# Editing a nanobody against a Microcystis glycosyltransferase

The target is a glycosyltransferase family A protein from Microcystis aeruginosa, and the sequence used here may be just one domain of it.

Target sequence: MLASFNQPILSIVSPTIGNFSGYWLQQLLSVQGNVEFILVYPPGTTAAFIADPRVKILYSLYKGETPQRAFGLMNATGQYILALDDDDFVHPDVVSHIPHPQLSHKLSPSRDLSKNT

The binder is a 123-residue nanobody (VHH), numbered sequentially along its chain rather than by an antibody convention.

Starting nanobody: QVQLVESGGGLVQAGGSLRLSCTASGRTSGIKVMAWFRQAPGKERDRVSAINPKTGVSWYHDSVKGRFTISRDNAKNTVYLQMNSLKPEDTAVYYCAASELLAVDDESEYDYWGQGTQVTVSS

Predicted complex (target, then binder):
């Protein structure tokens, strides 16, 4: 028996301390397709409840954007991974443009798309 | 306009169980989250559990994980809180609340509230 391939196409990894805007979250969750959203909080914080089943809340072992991002990357299960700061945006159709996603031109995107191997 | 009606509170001995119900009526299609809060005497009101009634995605405060279960019956627009292994520390007024926001943290982000139901756990 060959296992069914239920892997997300894209993992979006966002380090955060929970101070993101409602607008940012609305735009993030507007991304279409088989996507997981991995929000990584530092230890000792309490994440808000986000009522979208594609969202995973993780707590890193160490405080800081770099260890939080690394923890999210290590736990990502998607075929491709995008690291996205919690003030950057990605187009809702990004999955349809893999491997060359078009980032939003209205804001300052700074995130790499990489294939998860 | 959404109305929330709680039921199921009462007096129970430690180690016992109780099931709270919250039925929503009115314009409920915009509700994204339903939650249970509790307030013990002299304490701030804290969120105990929350659920997205459309998807079943749920959240539990650490103090109740493994003892409390939130669930829904969408045919009845009702959310339940099954409370097992109750402790005197669970004594509080329990409130049902609902929000039209997908991400919620504190009570100010909930638009609709029930009147509350007393739960008393005797030792």
């Amino acid at each position: 028996m060959l296992a069914s391939f239920n892997q997300p196409i894209l993992s979006i990894v966002s380090p955060t301390i929970g101070n993101f805007s409602g607008y940012w979250l609305q735009q993030l969750l507007s991304v279409q397709g088989n996507v997981e959203f991995i929000l990584v909080y530092p230890p000792g914080t309490t994440a808000a409840f986000i009522a979208d089943p594609r969202v995973k809340i993780l707590y890193s072992l160490y405080k800081g954007e770099t260890p939080q991002r690394a923890f999210g990357l290590m736990n990502a299960t998607g075929q491709y991974i995008l690291a996205l700061d919690d003030d950057d945006f990605v187009h809702p159709d990004v999955v349809s443009h893999i491997p060359h996603p078009q980032l939003s031109h209205k804001l300052s995107p700074s995130r790499d798309l990489s294939k998860n191997t | 306009q959404v109305q929330l009606v709680e039921s199921g509170g009462g007096l129970v001995q430690a180690g016992g169980s109780l099931r709270l119900s919250c039925t929503a009526s009115g314009r409920t299609s915009g509700i994204k989250v339903m939650a249970w809060f509790r307030q013990a005497p002299g304490k701030e009101r804290d969120r105990v559990s929350a659920i997205n009634p459309k998807t079943g995605v749920s959240w539990y405060h650490d103090s109740v994980k493994g003892r409390f279960t939130i669930s829904r019956d969408n045919a009845k627009n009702t959310v339940y809180l099954q409370m097992n292994s109750l402790k005197p520390e669970d004594t509080a007024v329990y409130y049902c609340a609902a929000s039209e926001l997908l991400a919620v943290d504190d009570e100010s982000e909930y638009d609709y509230w029930g009147q509350g139901t007393q739960v008393t756990v005797s030792s």

The site centers on a target loop running from Ala48 to Pro53. At the start, nanobody residues Val33 in CDR1 and Ala50, Val57 and Trp59 in CDR2 gather around the target's Phe49. Also in CDR2, Asn52 hydrogen-bonds to the backbone of target Ala51, while Thr55 and Val57 rest on target Pro53. In CDR3, Leu102 and Val104 pack on target Ala51 and Phe49, respectively, and make backbone-to-backbone hydrogen bonds with them, and Asp105 touches target Ala48.

All structures and binding effects described here come from computation, not from experiment. Each mutant is made from, and compared with, the best design so far, called the parent. Edits always refer to the nanobody.

## 1. Mutant V57L+W59F

With V57L+W59F, the modelled interaction gets weaker, and the parent is kept. In the parent, both CDR2 residues lie against target Phe49, and Val57 also reaches Pro53. The edits lengthen one side chain and shrink the other while keeping both hydrophobic. The mutant has no reliable pose, so its contacts are unknown, and this pair alone cannot show which edit is responsible.

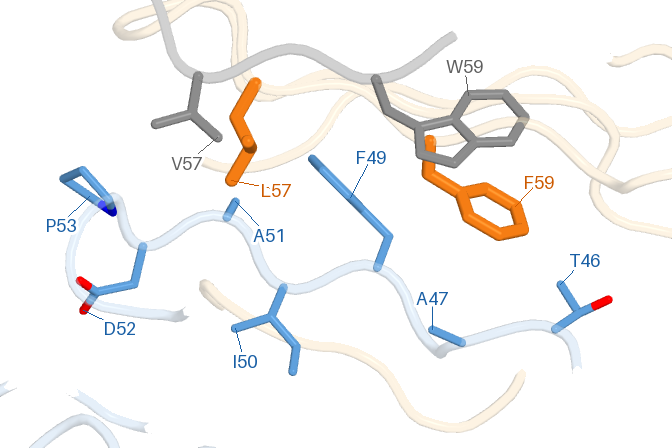
V57L+W59F beside target Phe49 and the loop through Pro53, with old side chains in gray, new ones in orange and target residues in blue. Each close-up shows one of several predicted models, with close polar atoms joined by dashes; the text goes by what most predictions agree on, which may be fewer bonds.

## 2. Mutant V57L

V57L alone is predicted to be neutral and is not carried forward. Leucine keeps the contact with target Phe49 but trades Pro53 for Ala51 and Asp52, apparently an even exchange. This suggests that the previous loss came from W59F, either by itself or in combination with the leucine.

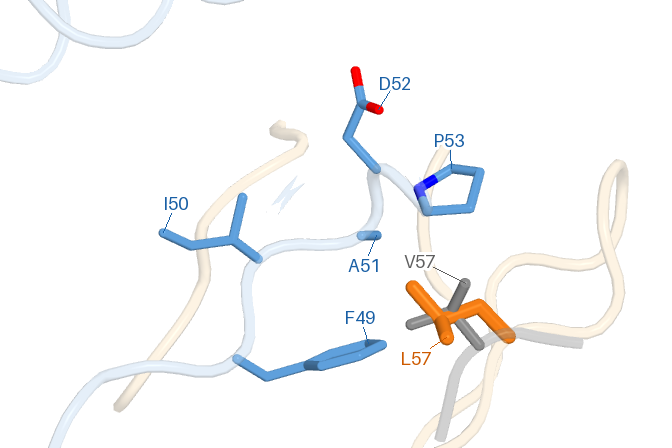
V57L with the target loop from Phe49 to Pro53.

## 3. Mutant N52F

N52F is computed to be unfavorable, so the parent stays. The CDR2 asparagine packs against target Ala51 and hydrogen-bonds to its backbone. Phenylalanine is much larger and has no polar group to offer. No trustworthy pose emerges, but a plausible reading is that the ring is too bulky for a position so close to the target's main chain.

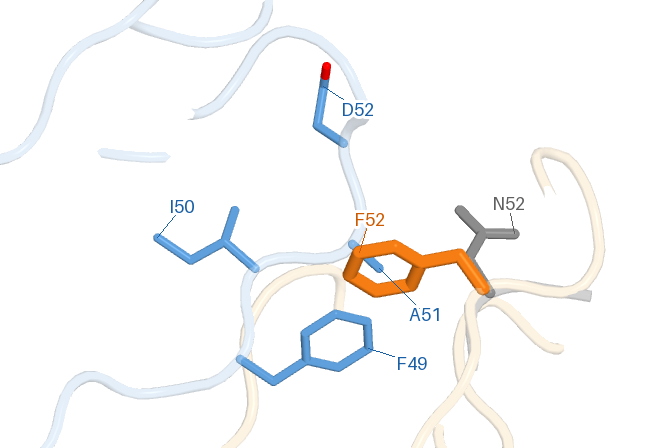
N52F overlaid on the parent's pose, with target Phe49, Ile50, Ala51 and Asp52.

## 4. Mutant T55R+V57T+D105F

The modelled interface deteriorates with T55R+V57T+D105F, and the set is dropped. In the parent, Thr55 and Val57 cover target Pro53, Val57 also meets Phe49, and Asp105 in CDR3 lies on Ala48. The mutant adds a positive charge, makes position 57 more polar and swaps an acid for an aromatic ring. With its placement uncertain and no edit isolated, none can be singled out.

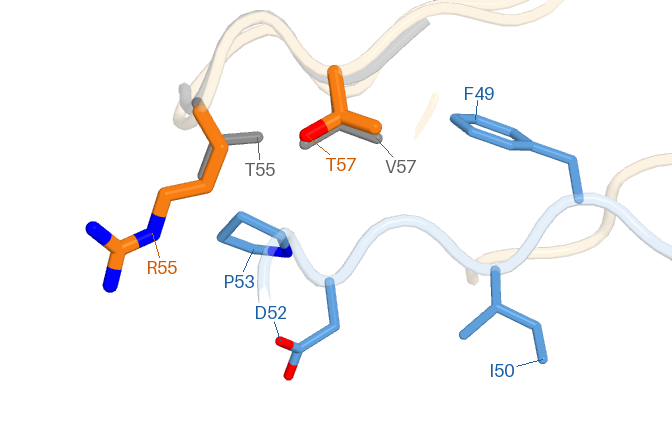
T55R and V57T overlaid on the parent's pose, with target Phe49, Ile50, Asp52 and Pro53.

## 5. Mutant V33K+A50Y+L102F

V33K+A50Y+L102F is predicted to diminish binding and is set aside. The nanobody's Val33 and Ala50 are small nonpolar neighbors of target Phe49, while Leu102 sits against target Ala51. All the replacements are larger, and lysine brings a charge as well. Crowding around the target loop could explain the result, although there is no dependable pose to confirm it.

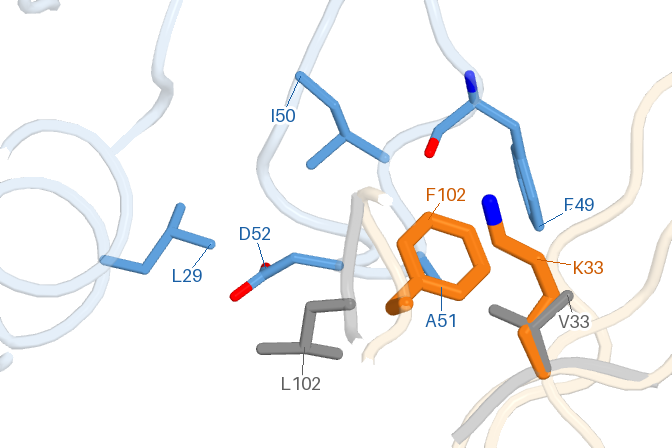
V33K and L102F overlaid on the parent's pose, with target Leu29 and Phe49 through Asp52.

## 6. Mutant W59T+V104F+D105T

For W59T+V104F+D105T, the predicted effect is deleterious, leaving the parent in place. Trp59 and Val104 both pack on target Phe49 in the parent, with Asp105 alongside on Ala48. Shrinking the CDR2 side chain while enlarging its CDR3 counterpart reshapes the space available to Phe49. The mutant cannot be placed with confidence, and any of the edits may contribute.

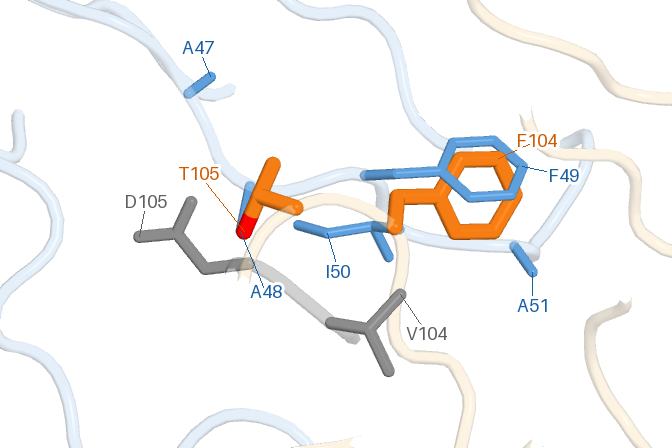
V104F and D105T overlaid on the parent's pose, with target Ala47 through Ala51.

## 7. Mutant S58T

S58T leaves the modelled interaction essentially unchanged and is not retained. Ser58 in CDR2 only grazes target Phe49, and threonine does the same. The extra methyl group probably finds little to pack against.

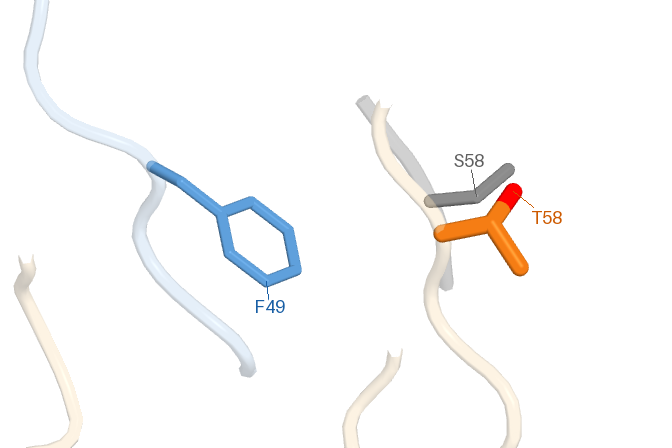
S58T near target Phe49.

## 8. Mutant V104A

V104A makes the modelled interaction weaker, so valine stays. This CDR3 residue both packs on target Phe49 and hydrogen-bonds with it through the backbone. Alanine could in principle make the same bond, yet the mutant has no well-defined pose. The inference is that valine's branched side chain matters, by covering the ring or by favoring the extended backbone shape that such pairing needs.

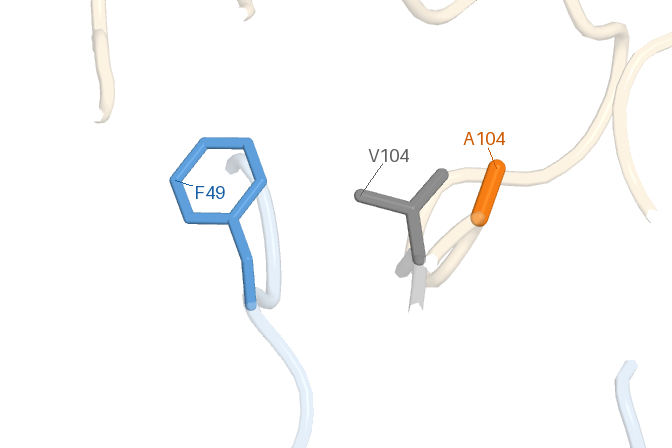
V104A beside target Phe49.

## 9. Mutant A50G+A103F+V104S

A50G+A103F+V104S is computed to be unfavorable and is discarded. The edits at 50 and 104 strip nonpolar surface from residues that pack on target Phe49. Ala103 in CDR3, which only brushes target Leu25, Phe49 and Ile50, becomes a large ring. No reliable pose is available. The loss at 104 echoes V104A, though the other edits may share the blame.

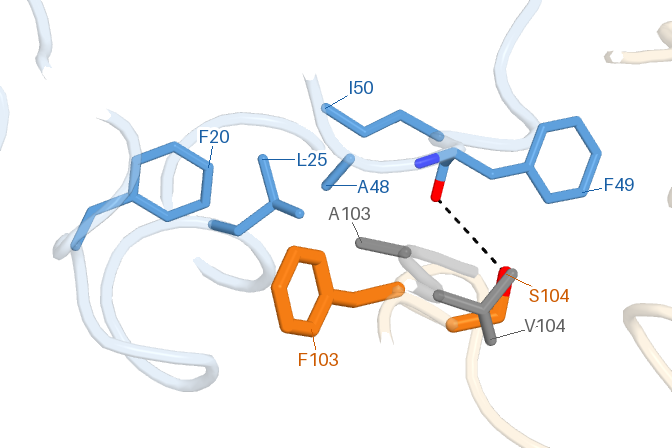
A103F and V104S with target Phe20, Leu25, Ala48, Phe49 and Ile50.

## 10. Mutant N52S

N52S is predicted to boost binding, and this mutant becomes the parent. Serine still packs on target Ala51 but gives up asparagine's hydrogen bond to that backbone. The contacts alone do not explain the gain. Together with N52F, it suggests that a small side chain lets CDR2 settle more comfortably against the loop, and that fit can outweigh a hydrogen bond.

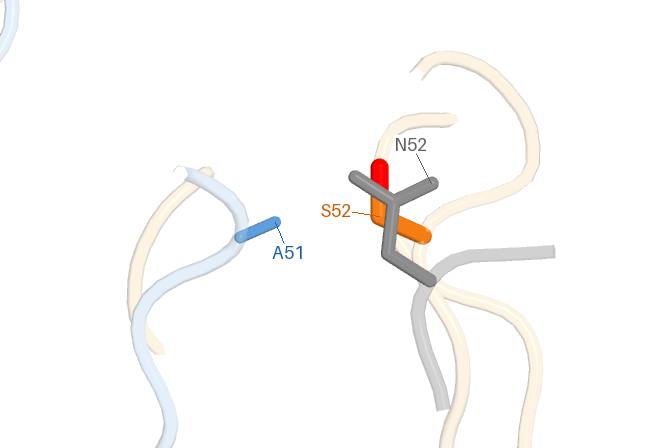
N52S next to target Ala51.

## 11. Mutant T55I

With T55I, the modelled interface deteriorates sharply, and the N52S parent is kept. Thr55 in CDR2 rests on target Pro53, so a more hydrophobic residue might seem a natural match. The mutant, however, has no credible pose. Isoleucine's rigid, branched bulk or its lack of a polar group may suit this spot poorly, but the known contacts do not settle the cause.

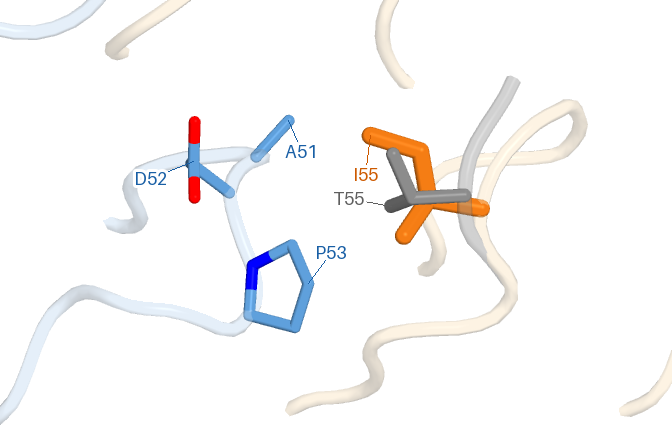
T55I with target Ala51, Asp52 and Pro53.

## 12. Mutant V33I+S52P

V33I+S52P is predicted to be strongly deleterious and goes no further. In the parent, Val33 touches target Phe49 and Ser52 touches Ala51. Isoleucine adds bulk beside the ring, while proline restricts the backbone and removes its amide hydrogen, which could distort CDR2. The mutant's pose is uncertain, and the effects of the edits cannot be separated.

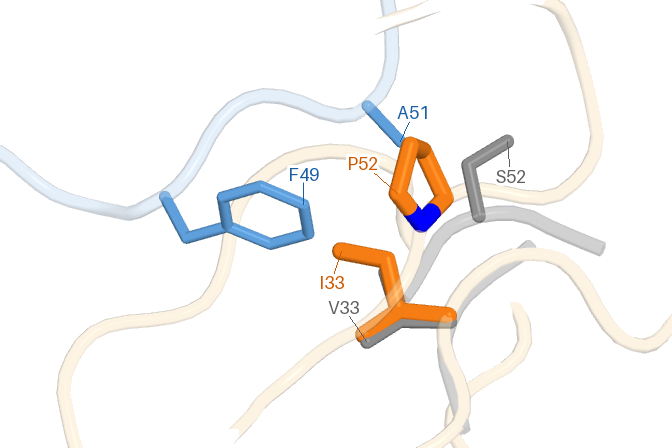
V33I+S52P overlaid on the parent's pose, with target Phe49 and Ala51.

## 13. Mutant S58R

The computed effect of S58R is about neutral, and serine remains. Like serine, arginine makes only glancing contact with target Phe49, although the neighboring Val57 loses a contact it has with target Ala51 in this parent. Since both threonine and a long, charged side chain are tolerated, position 58 probably points away from the interface.

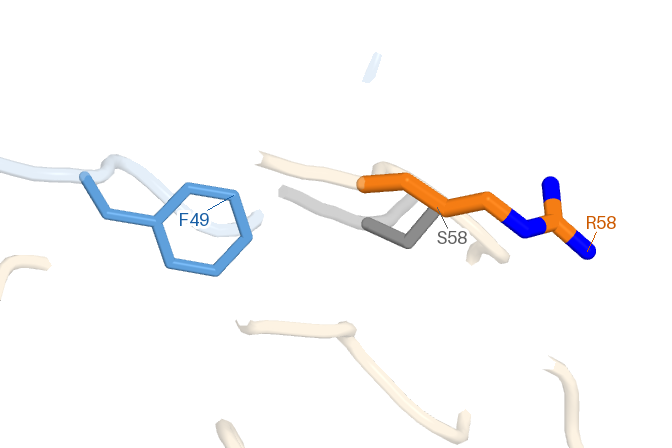
S58R near target Phe49.

## 14. Mutant L102N

L102N makes the modelled interaction much weaker and is not adopted. In the parent, this CDR3 residue hydrogen-bonds with target Ala51 from backbone to backbone. That contact does not directly involve the side chain, so it does not explain the loss, and the mutant offers no dependable pose. Leucine may help hold CDR3 in place, or provide a nonpolar surface near the target's helix that asparagine cannot.

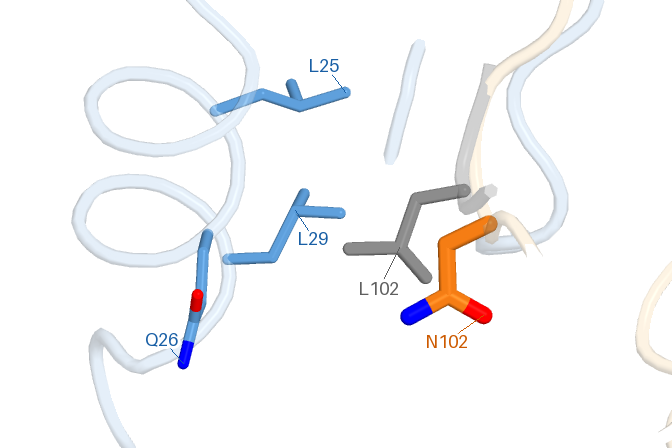
L102N with target Leu25, Gln26 and Leu29.

## 15. Mutant A50V+W59E

A50V+W59E is predicted to be beneficial, making this mutant the new parent. Both CDR2 positions pack on target Phe49 before and after the change. Valine may fill the space beside the ring better than alanine, while glutamate can lay its methylene groups against the ring and leave its charge toward solvent. Neither edit is tested alone, so the credit goes to the pair. At least alongside Val50, position 59 need not be aromatic.

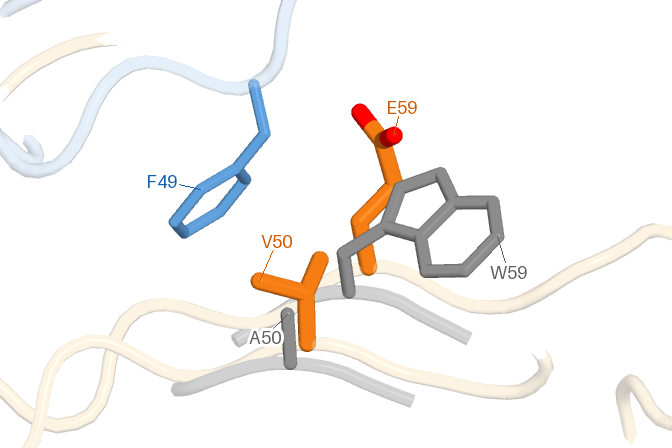
A50V+W59E around target Phe49.

## 16. Mutant T55R+V57N+E59Q

With T55R+V57N+E59Q, the modelled interface improves, and all three edits are kept. Val57 packed on target Phe49, Ala51 and Pro53. Asn57 packs on Phe49, Asp52 and Pro53 and adds hydrogen bonds to the backbone of Ile50 and Asp52, a job well suited to an amide. Arg55 keeps threonine's contact with target Pro53 and extends to Ala51, though it puts a positive charge near the target's Arg54. Gln59 retains the Phe49 contact without glutamate's charge.

The new hydrogen bonds are an attractive explanation, but no edit is isolated. T55R also appears in mutant 4, which shows why an edit should not be judged solely by the fate of its group.

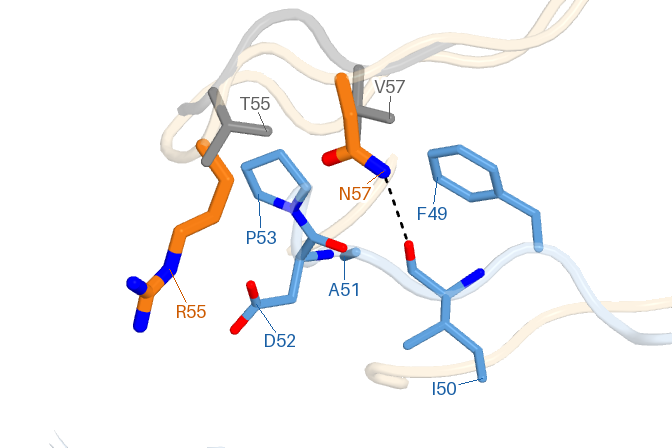
T55R and V57N with the target loop from Phe49 to Pro53.

## The final design

Mutant 16 is the best design overall, with a confidently modelled interface and far stronger predicted binding than the start. It differs from the starting nanobody by A50V+N52S+T55R+V57N+W59Q, all in CDR2.

Final nanobody: QVQLVESGGGLVQAGGSLRLSCTASGRTSGIKVMAWFRQAPGKERDRVSVISPKRGNSQYHDSVKGRFTISRDNAKNTVYLQMNSLKPEDTAVYYCAASELLAVDDESEYDYWGQGTQVTVSS

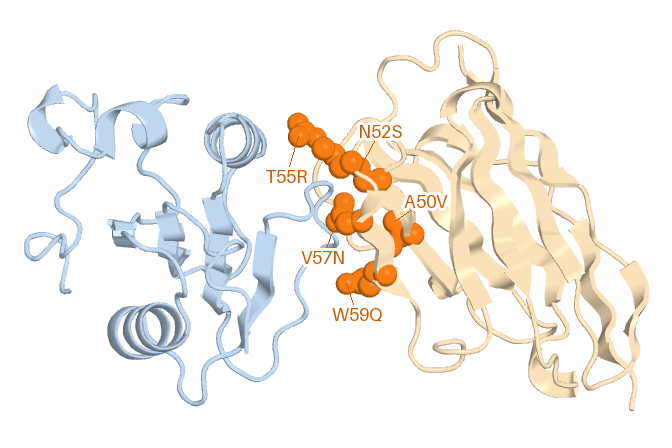
The whole final complex, with the target in pale blue, the nanobody in pale orange and side chains that differ from the start as orange spheres.

## What this target wants from a binder

The predictions favor a binder that surrounds the target's Phe49 and satisfies the backbone of its loop. In the final model, nanobody residues Val33, Val50, Ser52, Asn57, Gln59 and Val104 all meet that ring. Compact nonpolar side chains suit positions 33, 50 and 104, while 59 can be a long polar residue.

In CDR3, the predictions favor keeping Val104 and Leu102, whose backbones pair with target Phe49 and Ala51. Leu102 also packs on the helical residues Gln26 and Leu29 in the final model, and Asp105 stays on target Ala48. In CDR2, they favor a small serine at 52 and, as a set with Gln59, an asparagine at 57 that bonds to the target backbone and an arginine at 55 lying over Pro53. Position 58 makes little computed difference.

The single edits computed to be unfavorable mark what to avoid: phenylalanine at 52, isoleucine at 55, asparagine at 102 and alanine at 104. Proline at 52, phenylalanine at 59 and bulkier residues at 33 are suspect too, although they appear only in combination with other edits.